# Fitting a minibinder to a TrmH family RNA methyltransferase

An asparagine in a loop of the target, a TrmH family RNA methyltransferase, stood out at this site because it offered hydrogen bonds through both its side chain and its backbone. The starting 75-residue minibinder met it with helix 3, while helix 2 lay against a nearby target helix.

Target sequence: MLNKNQFKLLQKLSLKKYRNELGLFVVEGKKSIIEFLKAGYKAKAIYATNAFSPHLVGHPLILVSPEELQRLSTLKHPDEGVAIFQQHERKEILQEGLILALDNVQDPGNLGTLIRLCDWFGIETLLCSEQTVDCYNPKVVQASMGSLSRVEVHYLPLEGFLATCALPVYVANLEGENLYTTTFPEDCVIVLGNEANGVSPEVAALANGAITIPRFGKLQQAESLNVAMAGGIIISKVKSKK

Starting binder: MSEELLKEFDELIKEMRDFPSEKFSEFYLEIVEEAAEAMIEIYLKEKDPEKKKAAMEVIIEKMRKLLEYWKEKNQ

Backbone model:
Amino acid sequence: MLNKNQFKLLQKLSLKKYRNELGLFVVEGKKSIIEFLKAGYKAKAIYATNAFSPHLVGHPLILVSPEELQRLSTLKHPDEGVAIFQQHERKEILQEGLILALDNVQDPGNLGTLIRLCDWFGIETLLCSEQTVDCYNPKVVQASMGSLSRVEVHYLPLEGFLATCALPVYVANLEGENLYTTTFPEDCVIVLGNEANGVSPEVAALANGAITIPRFGKLQQAESLNVAMAGGIIISKVKSKK
Amino acid sequence: MSEELLKEFDELIKEMRDFPSEKFSEFYLEIVEEAAEAMIEIYLKEKDPEKKKAAMEVIIEKMRKLLEYWKEKNQ
């Protein structure tokens, strides 16, 4: 039987304030929990069904019924476990290779997808403005599908970093150089912006260049691409050898 | 030469610092000072002449674009 304090802690962790005060976050689902464990994250507690429990030997397992798991879970169909992990300390930012930076990305789904793209393309460092949605937001964690366990996400004053960074900075913008005719150095920063407003003028003013994914449709009625889709297209082009 | 780039940067930073303060946010002045510190560190610590030149040019370009942005915004 779950006690009131266990349920209350999970509810508190839906709020950034408590995640930060406690240094904790929530991971749901068998696969994601295993990925965080394999990445060396320390669990405070893992609420899991009997079917999942054999995978959790040596971890702080709390057996729960399917009915109890349903009460803990934010998912319509819970996936065998809900875990509370300790947040990691961030490693030093190395100014080399391709760095992805996010200026005020608000949607948890977009951030989760961008984290997956970083994992897929071997971008180990993701920089976020302080206004960007928290990567430990449960919806971000869920959307990242375990990739958050392998990608270092840093929150910092983005303008200060970009001003002092010796790497060329390119912002994704509607009015920039054609992506497919731009040659990128191996060491650079790509900045993606807010879903509604794009990259802020202050951040854009610190860029060495702007890049645009050209529109090919005859009607050209769509105003912009989803930021995660744009990120995938840009990362793919930059990571290609040519 | 990197010494010539440092002189160019010093002139640029002087112009930015002399920009009328009521049109120049405290945040913007902090950015300028952080860039100046980064430039000095690159000039003194980077031993590879080509890497030093490239890094200094990147920062000079950023600050020049920032100054042009502020000039346009405050006209």

That asparagine was N208, and like it, every residue here with a three-digit number belongs to the target. All structures and outcomes were computed predictions about the interface, not measurements. Each mutant was built on and compared with the baseline, the best design up to that point.

## 1. I31Q

Binder I31, on helix 2, rested against target E159 and A163. With I31Q, predicted engagement with the target faded sharply. The mutant could not be placed reliably, perhaps because a polar amide was a poor partner for the methyl group of A163.

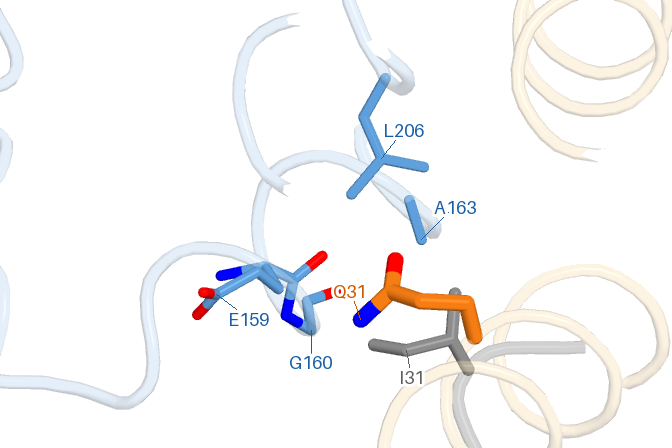
I31Q laid onto the baseline pose, with the old side chain gray, the new one orange, and target E159, G160, A163 and L206 blue. Throughout, dashed lines are the polar contacts of just the one model drawn; the description keeps to bonds found in a majority of the models.

## 2. V58K/Y69F

On helix 3, V58 lay against target A166, L167 and P168, its backbone bonded to N208, while Y69 covered P201 and A205. In this model, V58K/Y69F appeared to leave the binder far worse at binding. No dependable pose emerged, and the added charge and missing hydroxyl could not be judged separately.

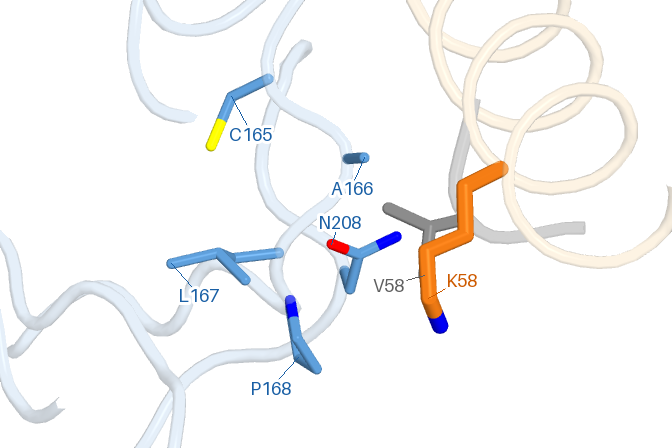
V58K beside target A166, L167, P168 and N208.

## 3. A35F

A35, on helix 2, only grazed target A163 and T164. Predicted binding with A35F worsened greatly. The placement became uncertain, and I suspect there was too little room for a ring so near the target helix.

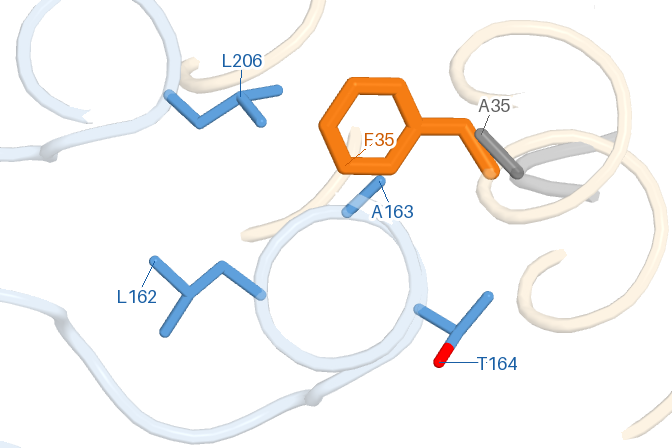
A35F laid onto the baseline pose near target L162, A163, T164 and L206.

## 4. A38I

A38, a turn further along helix 2, sat against target T164. A38I deserved a look because this simple gain in hydrophobic bulk impaired predicted binding. No trustworthy pose resulted, though a rigid, branched side chain may have fitted poorly against the threonine.

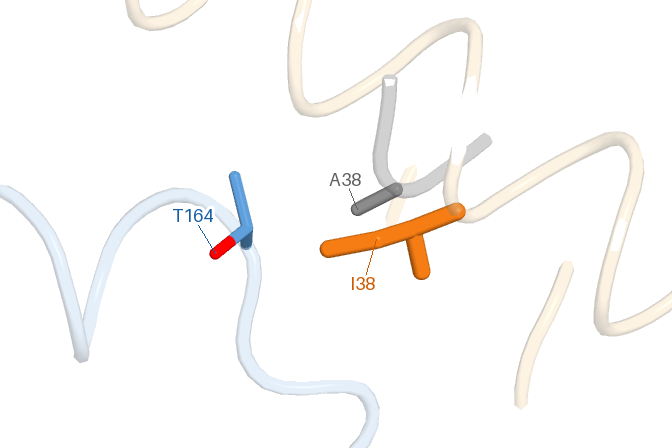
A38I beside target T164.

## 5. I31V

I31V trimmed one carbon from the side chain facing target E159 and A163. Basically, it pushed predicted binding downward. Valine merely brushed A163, suggesting that isoleucine's reach mattered. Elsewhere, binder K65 gained a hydrogen bond to the A207 backbone, while V58 lost its bond to N208.

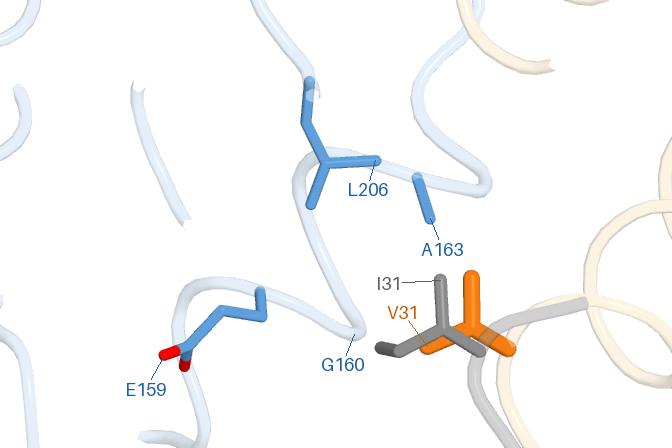
I31V with target E159, G160, A163 and L206.

## 6. A38L

A38L put leucine in place of the alanine against target T164. This mutant's engagement with the target likely faded. Like isoleucine, leucine gave no reliable pose, hinting that purely hydrophobic bulk was unhelpful here wherever it branched.

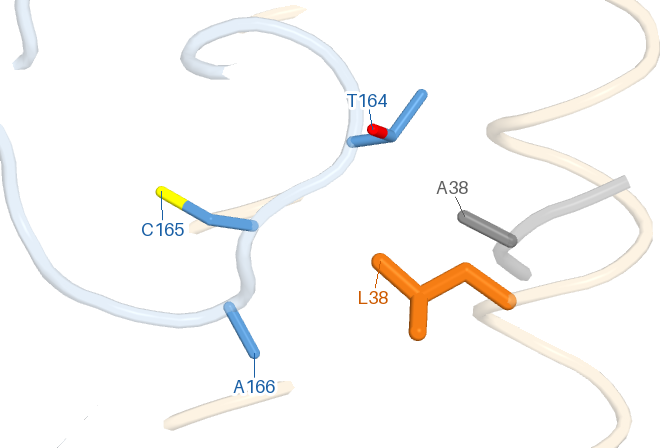
A38L near target T164, C165 and A166.

## 7. E34L/K65N

E34, on helix 2, skimmed target G160 and T164, while K65, on helix 3, hydrogen-bonded to the N208 backbone. In the model, E34L/K65N left the binder better at binding, and both edits entered the baseline.

L34 kept the same slight contacts, and N65 bonded to the backbone of A207 instead. The shorter amide may have suited that loop, or removing a charge near target E159 may have helped. Neither edit was tested alone.

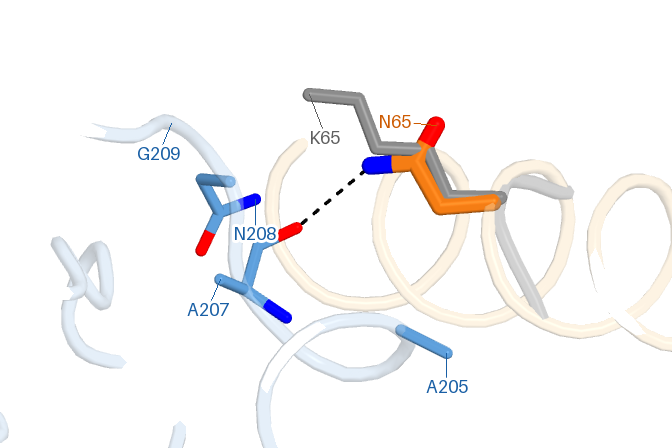
K65N with target A205, A207, N208 and G209.

## 8. I31W/M63V

I31 still leaned on target E159 and A163, while M63, on helix 3, now lightly touched L206. Computed binding with I31W/M63V worsened severely. W31 reached E159, E202 and L206 but left A163, V63 made no lasting contact, and binder Y28 met E202. The new contacts apparently did not make up for the lost fit, though either edit could have been responsible.

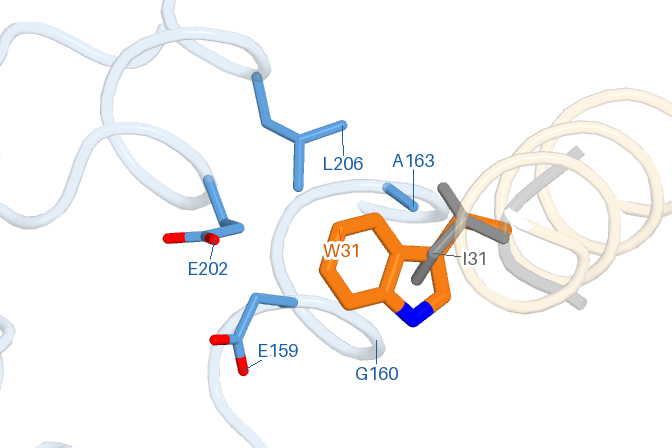
I31W among target E159, A163, E202 and L206.

## 9. V58P/N65K

V58 lined the target's A166–P168 loop and bonded through its backbone to N208, while N65 bonded to the A207 backbone. V58P/N65K was notable for badly impairing predicted binding. The complex could not be modelled with confidence. Proline lacks a backbone NH and may have distorted helix 3, while the lysine also undid part of the earlier pair.

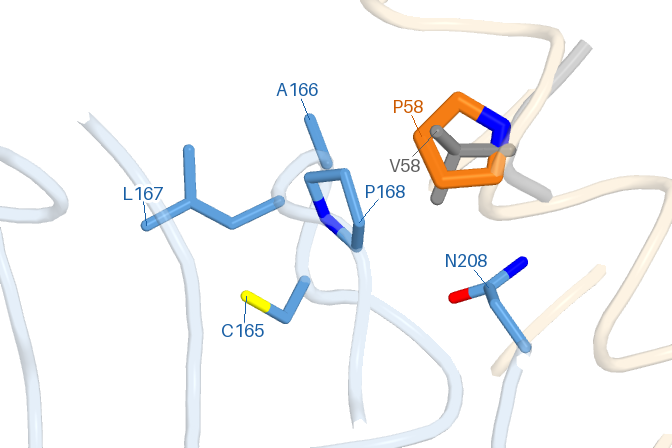
V58P laid onto the baseline pose beside target A166, L167, P168 and N208.

## 10. V58N/K62R

A turn from V58 and its loop contacts, binder K62 hydrogen-bonded to the backbones of target L162, C165 and L167 and touched V169 and N208. In short, V58N/K62R drove predicted binding steeply downward. Both new side chains could donate hydrogen bonds, but without a credible pose, no contacts explained the result.

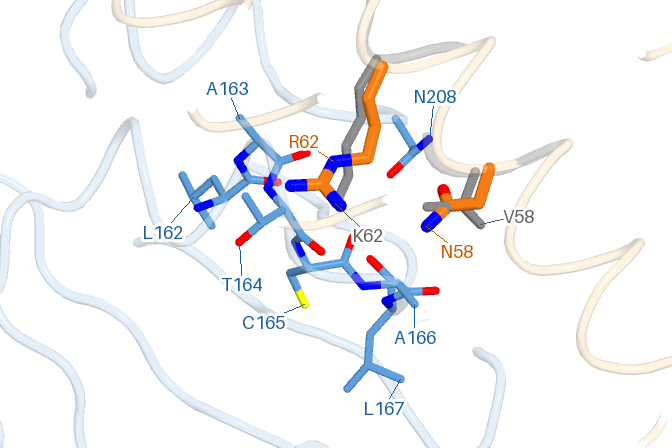
V58N/K62R laid onto the baseline pose near target L162, C165, A166, L167 and N208.

## 11. V58I/K62M

V58I/K62M enlarged the valine on the target loop and replaced the lysine bonded to L162, C165 and L167. Predicted engagement fell away sharply, and no secure placement was found. Methionine's side chain cannot donate hydrogen bonds to backbone carbonyls, a plausible cause, although the isoleucine may have contributed.

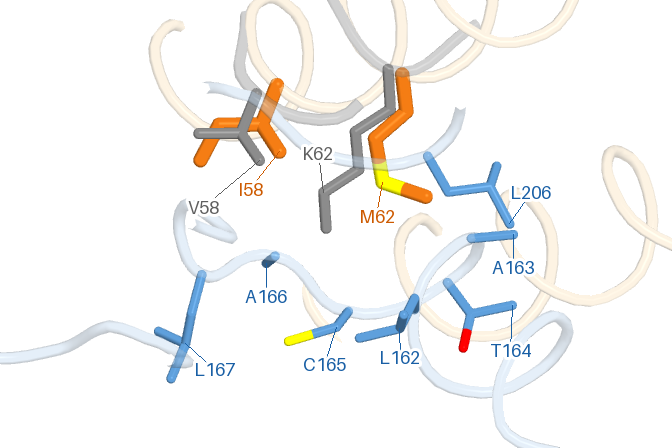
V58I/K62M laid onto the baseline pose near target L162, C165, A166 and L167.

## 12. I59L/M63V

On helix 3, I59 made glancing contact with target A163, T164 and C165, as M63 did with L206. As modelled, I59L/M63V left the binder much worse at binding. L59 retained its light contacts, while V63 had no steady partner. Such small changes hardly explained the drop, though M63V had also appeared in the poor I31W mutant.

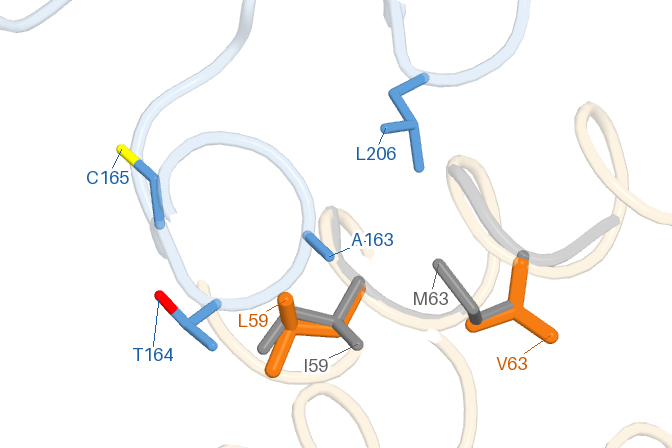
I59L/M63V with target A163, T164, C165 and L206.

## 13. A38P/I42T

A38 rested on target T164, and I42, further along helix 2, just reached A166. Expected binding with A38P/I42T worsened greatly, and the pose was left unresolved. Proline may have disrupted the helix, and threonine also made position 42 less hydrophobic.

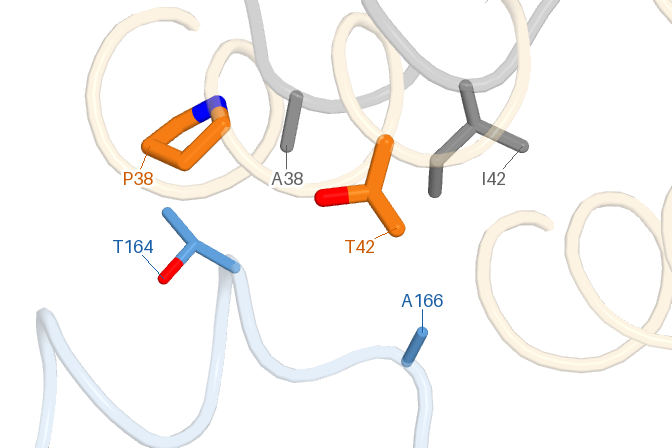
A38P/I42T laid onto the baseline pose beside target T164 and A166.

## 14. A38R/V58N

A38R/V58N replaced the alanine on target T164 and the valine along A166, L167 and P168. The pair merited attention because it improved predicted binding, and it joined the baseline.

R38 stayed against T164 and hydrogen-bonded to its backbone. N58 bonded to the A166 backbone while keeping the P168 contact and the backbone bond to N208. Binder A55 also met A166, although K62 lost its L167 bond and V169 contact. Both new side chains probably satisfied exposed carbonyls, which isoleucine and leucine at position 38 could not do.

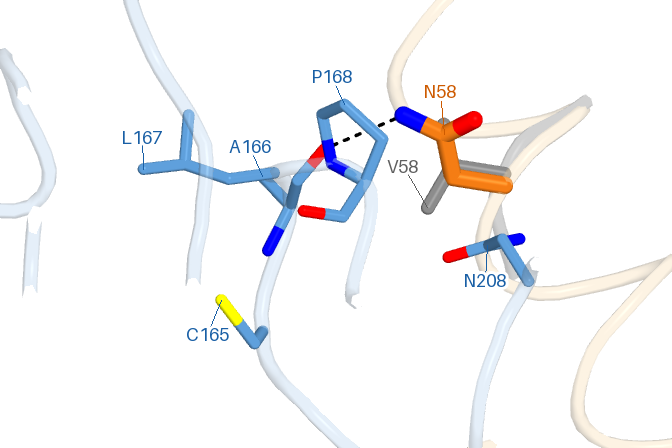
V58N beside target A166, L167, P168 and N208.

## 15. N58D

N58D put a carboxylate in place of the amide that bonded to the target's A166 backbone and lay against P168. Put simply, it sent predicted binding far downward.

D58 hydrogen-bonded only to N208. Binder R38 lost its T164 bond, A55 left A166, and E61 lost its bond to N208, while Y28 gained contacts with E202 and K62 with A163. Charged aspartate cannot donate to a carbonyl, and that mismatch may have shifted the wider interface.

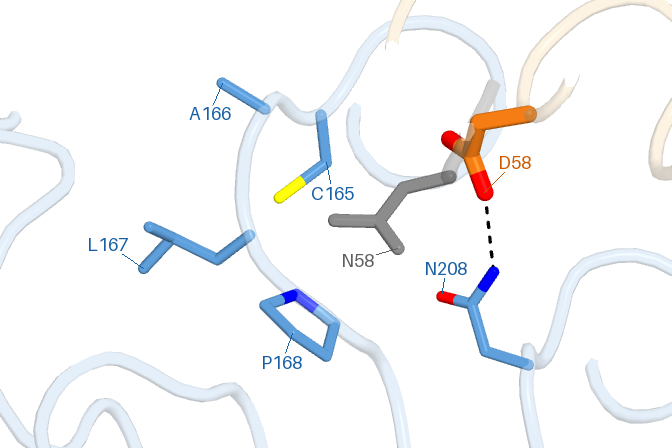
N58D beside target A166, L167, P168 and N208.

## 16. E61P/N65F

E61, on helix 3, touched and hydrogen-bonded to target N208, while N65 bonded to the A207 backbone. In the prediction, E61P/N65F left the binder far poorer at binding. No convincing pose remained. Neither new side chain could supply those bonds, and proline probably strained the helix as well.

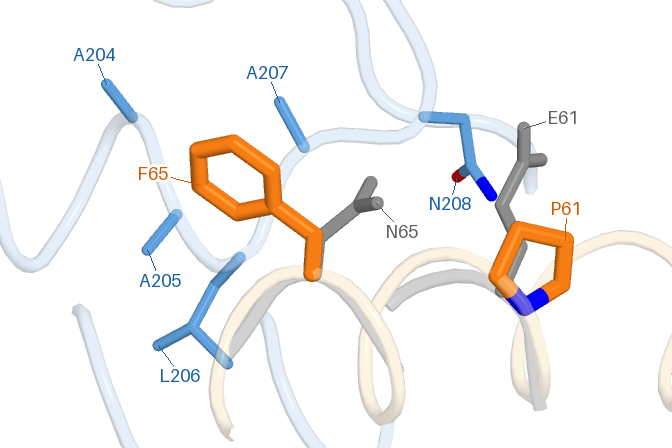
E61P/N65F laid onto the baseline pose near target A205, L206, A207 and N208.

## 17. K62R

K62 now bonded to the backbones of target L162 and C165 and lay against L206, A207 and N208. Predicted binding with K62R improved, and the edit was kept.

R62 preserved those contacts, recovered the L167 bond and V169 contact, settled against C165 and hydrogen-bonded to N208. Its broad guanidinium group probably bridged acceptors that lysine could not reach together. This design differed from the poor tenth mutant only by A38R, so the N58 and R62 pairing appeared to depend on R38.

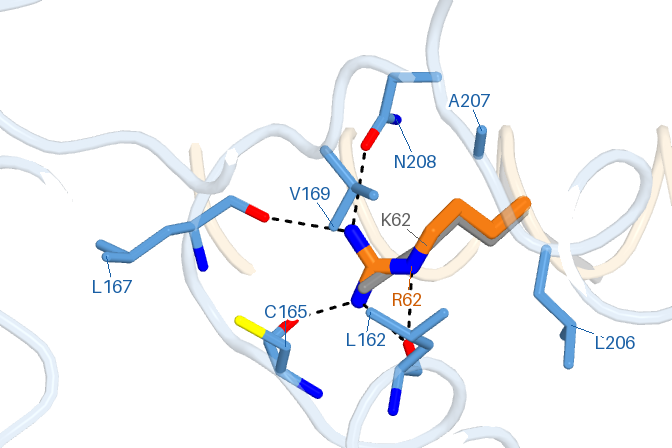
K62R among target L162, C165, L167, V169 and N208.

## What this target wants from a binder

The best design carried E34L/A38R/V58N/K62R/K65N. It was predicted to bind far better than the start, with a confidently modelled interface.

Final binder: MSEELLKEFDELIKEMRDFPSEKFSEFYLEIVELAAERMIEIYLKEKDPEKKKAAMENIIERMRNLLEYWKEKNQ

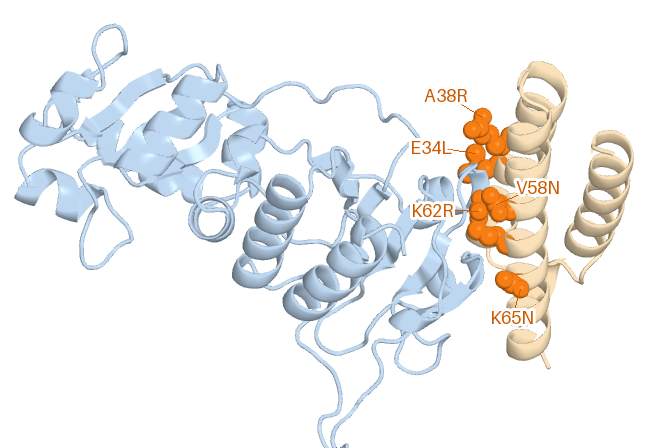
The final complex, with the target pale blue, the binder pale orange and side chains that differ from the start as orange spheres.

Above all, the predictions favored hydrogen-bond donors facing the target's exposed backbone. Binder R62 was central, reaching L162, C165 and L167, with R38 at T164, N58 at A166 and N65 at A207. These are best treated as a set, since most arrived in pairs and their value could depend on one another. Target N208 was held by binder N58, E61 and R62.

Beside that polar network, the predictions favored closely fitted nonpolar side chains: isoleucine at binder position 31, alanine at 35 and, less certainly, methionine at 63. At the edges, binder F27 met target E159, L66 met A205 and L206, Y69 covered P201 and A205 while bonding to E202, and K73 formed a salt bridge with E202. None of those edge positions was tested alone.

The predictions disfavored purely hydrophobic bulk at position 38, a ring at 35, a shorter or polar residue at 31 and a negative charge at 58. Mutants that put proline into either contacting helix or removed the donor at 62 also fared badly, though each carried a second edit.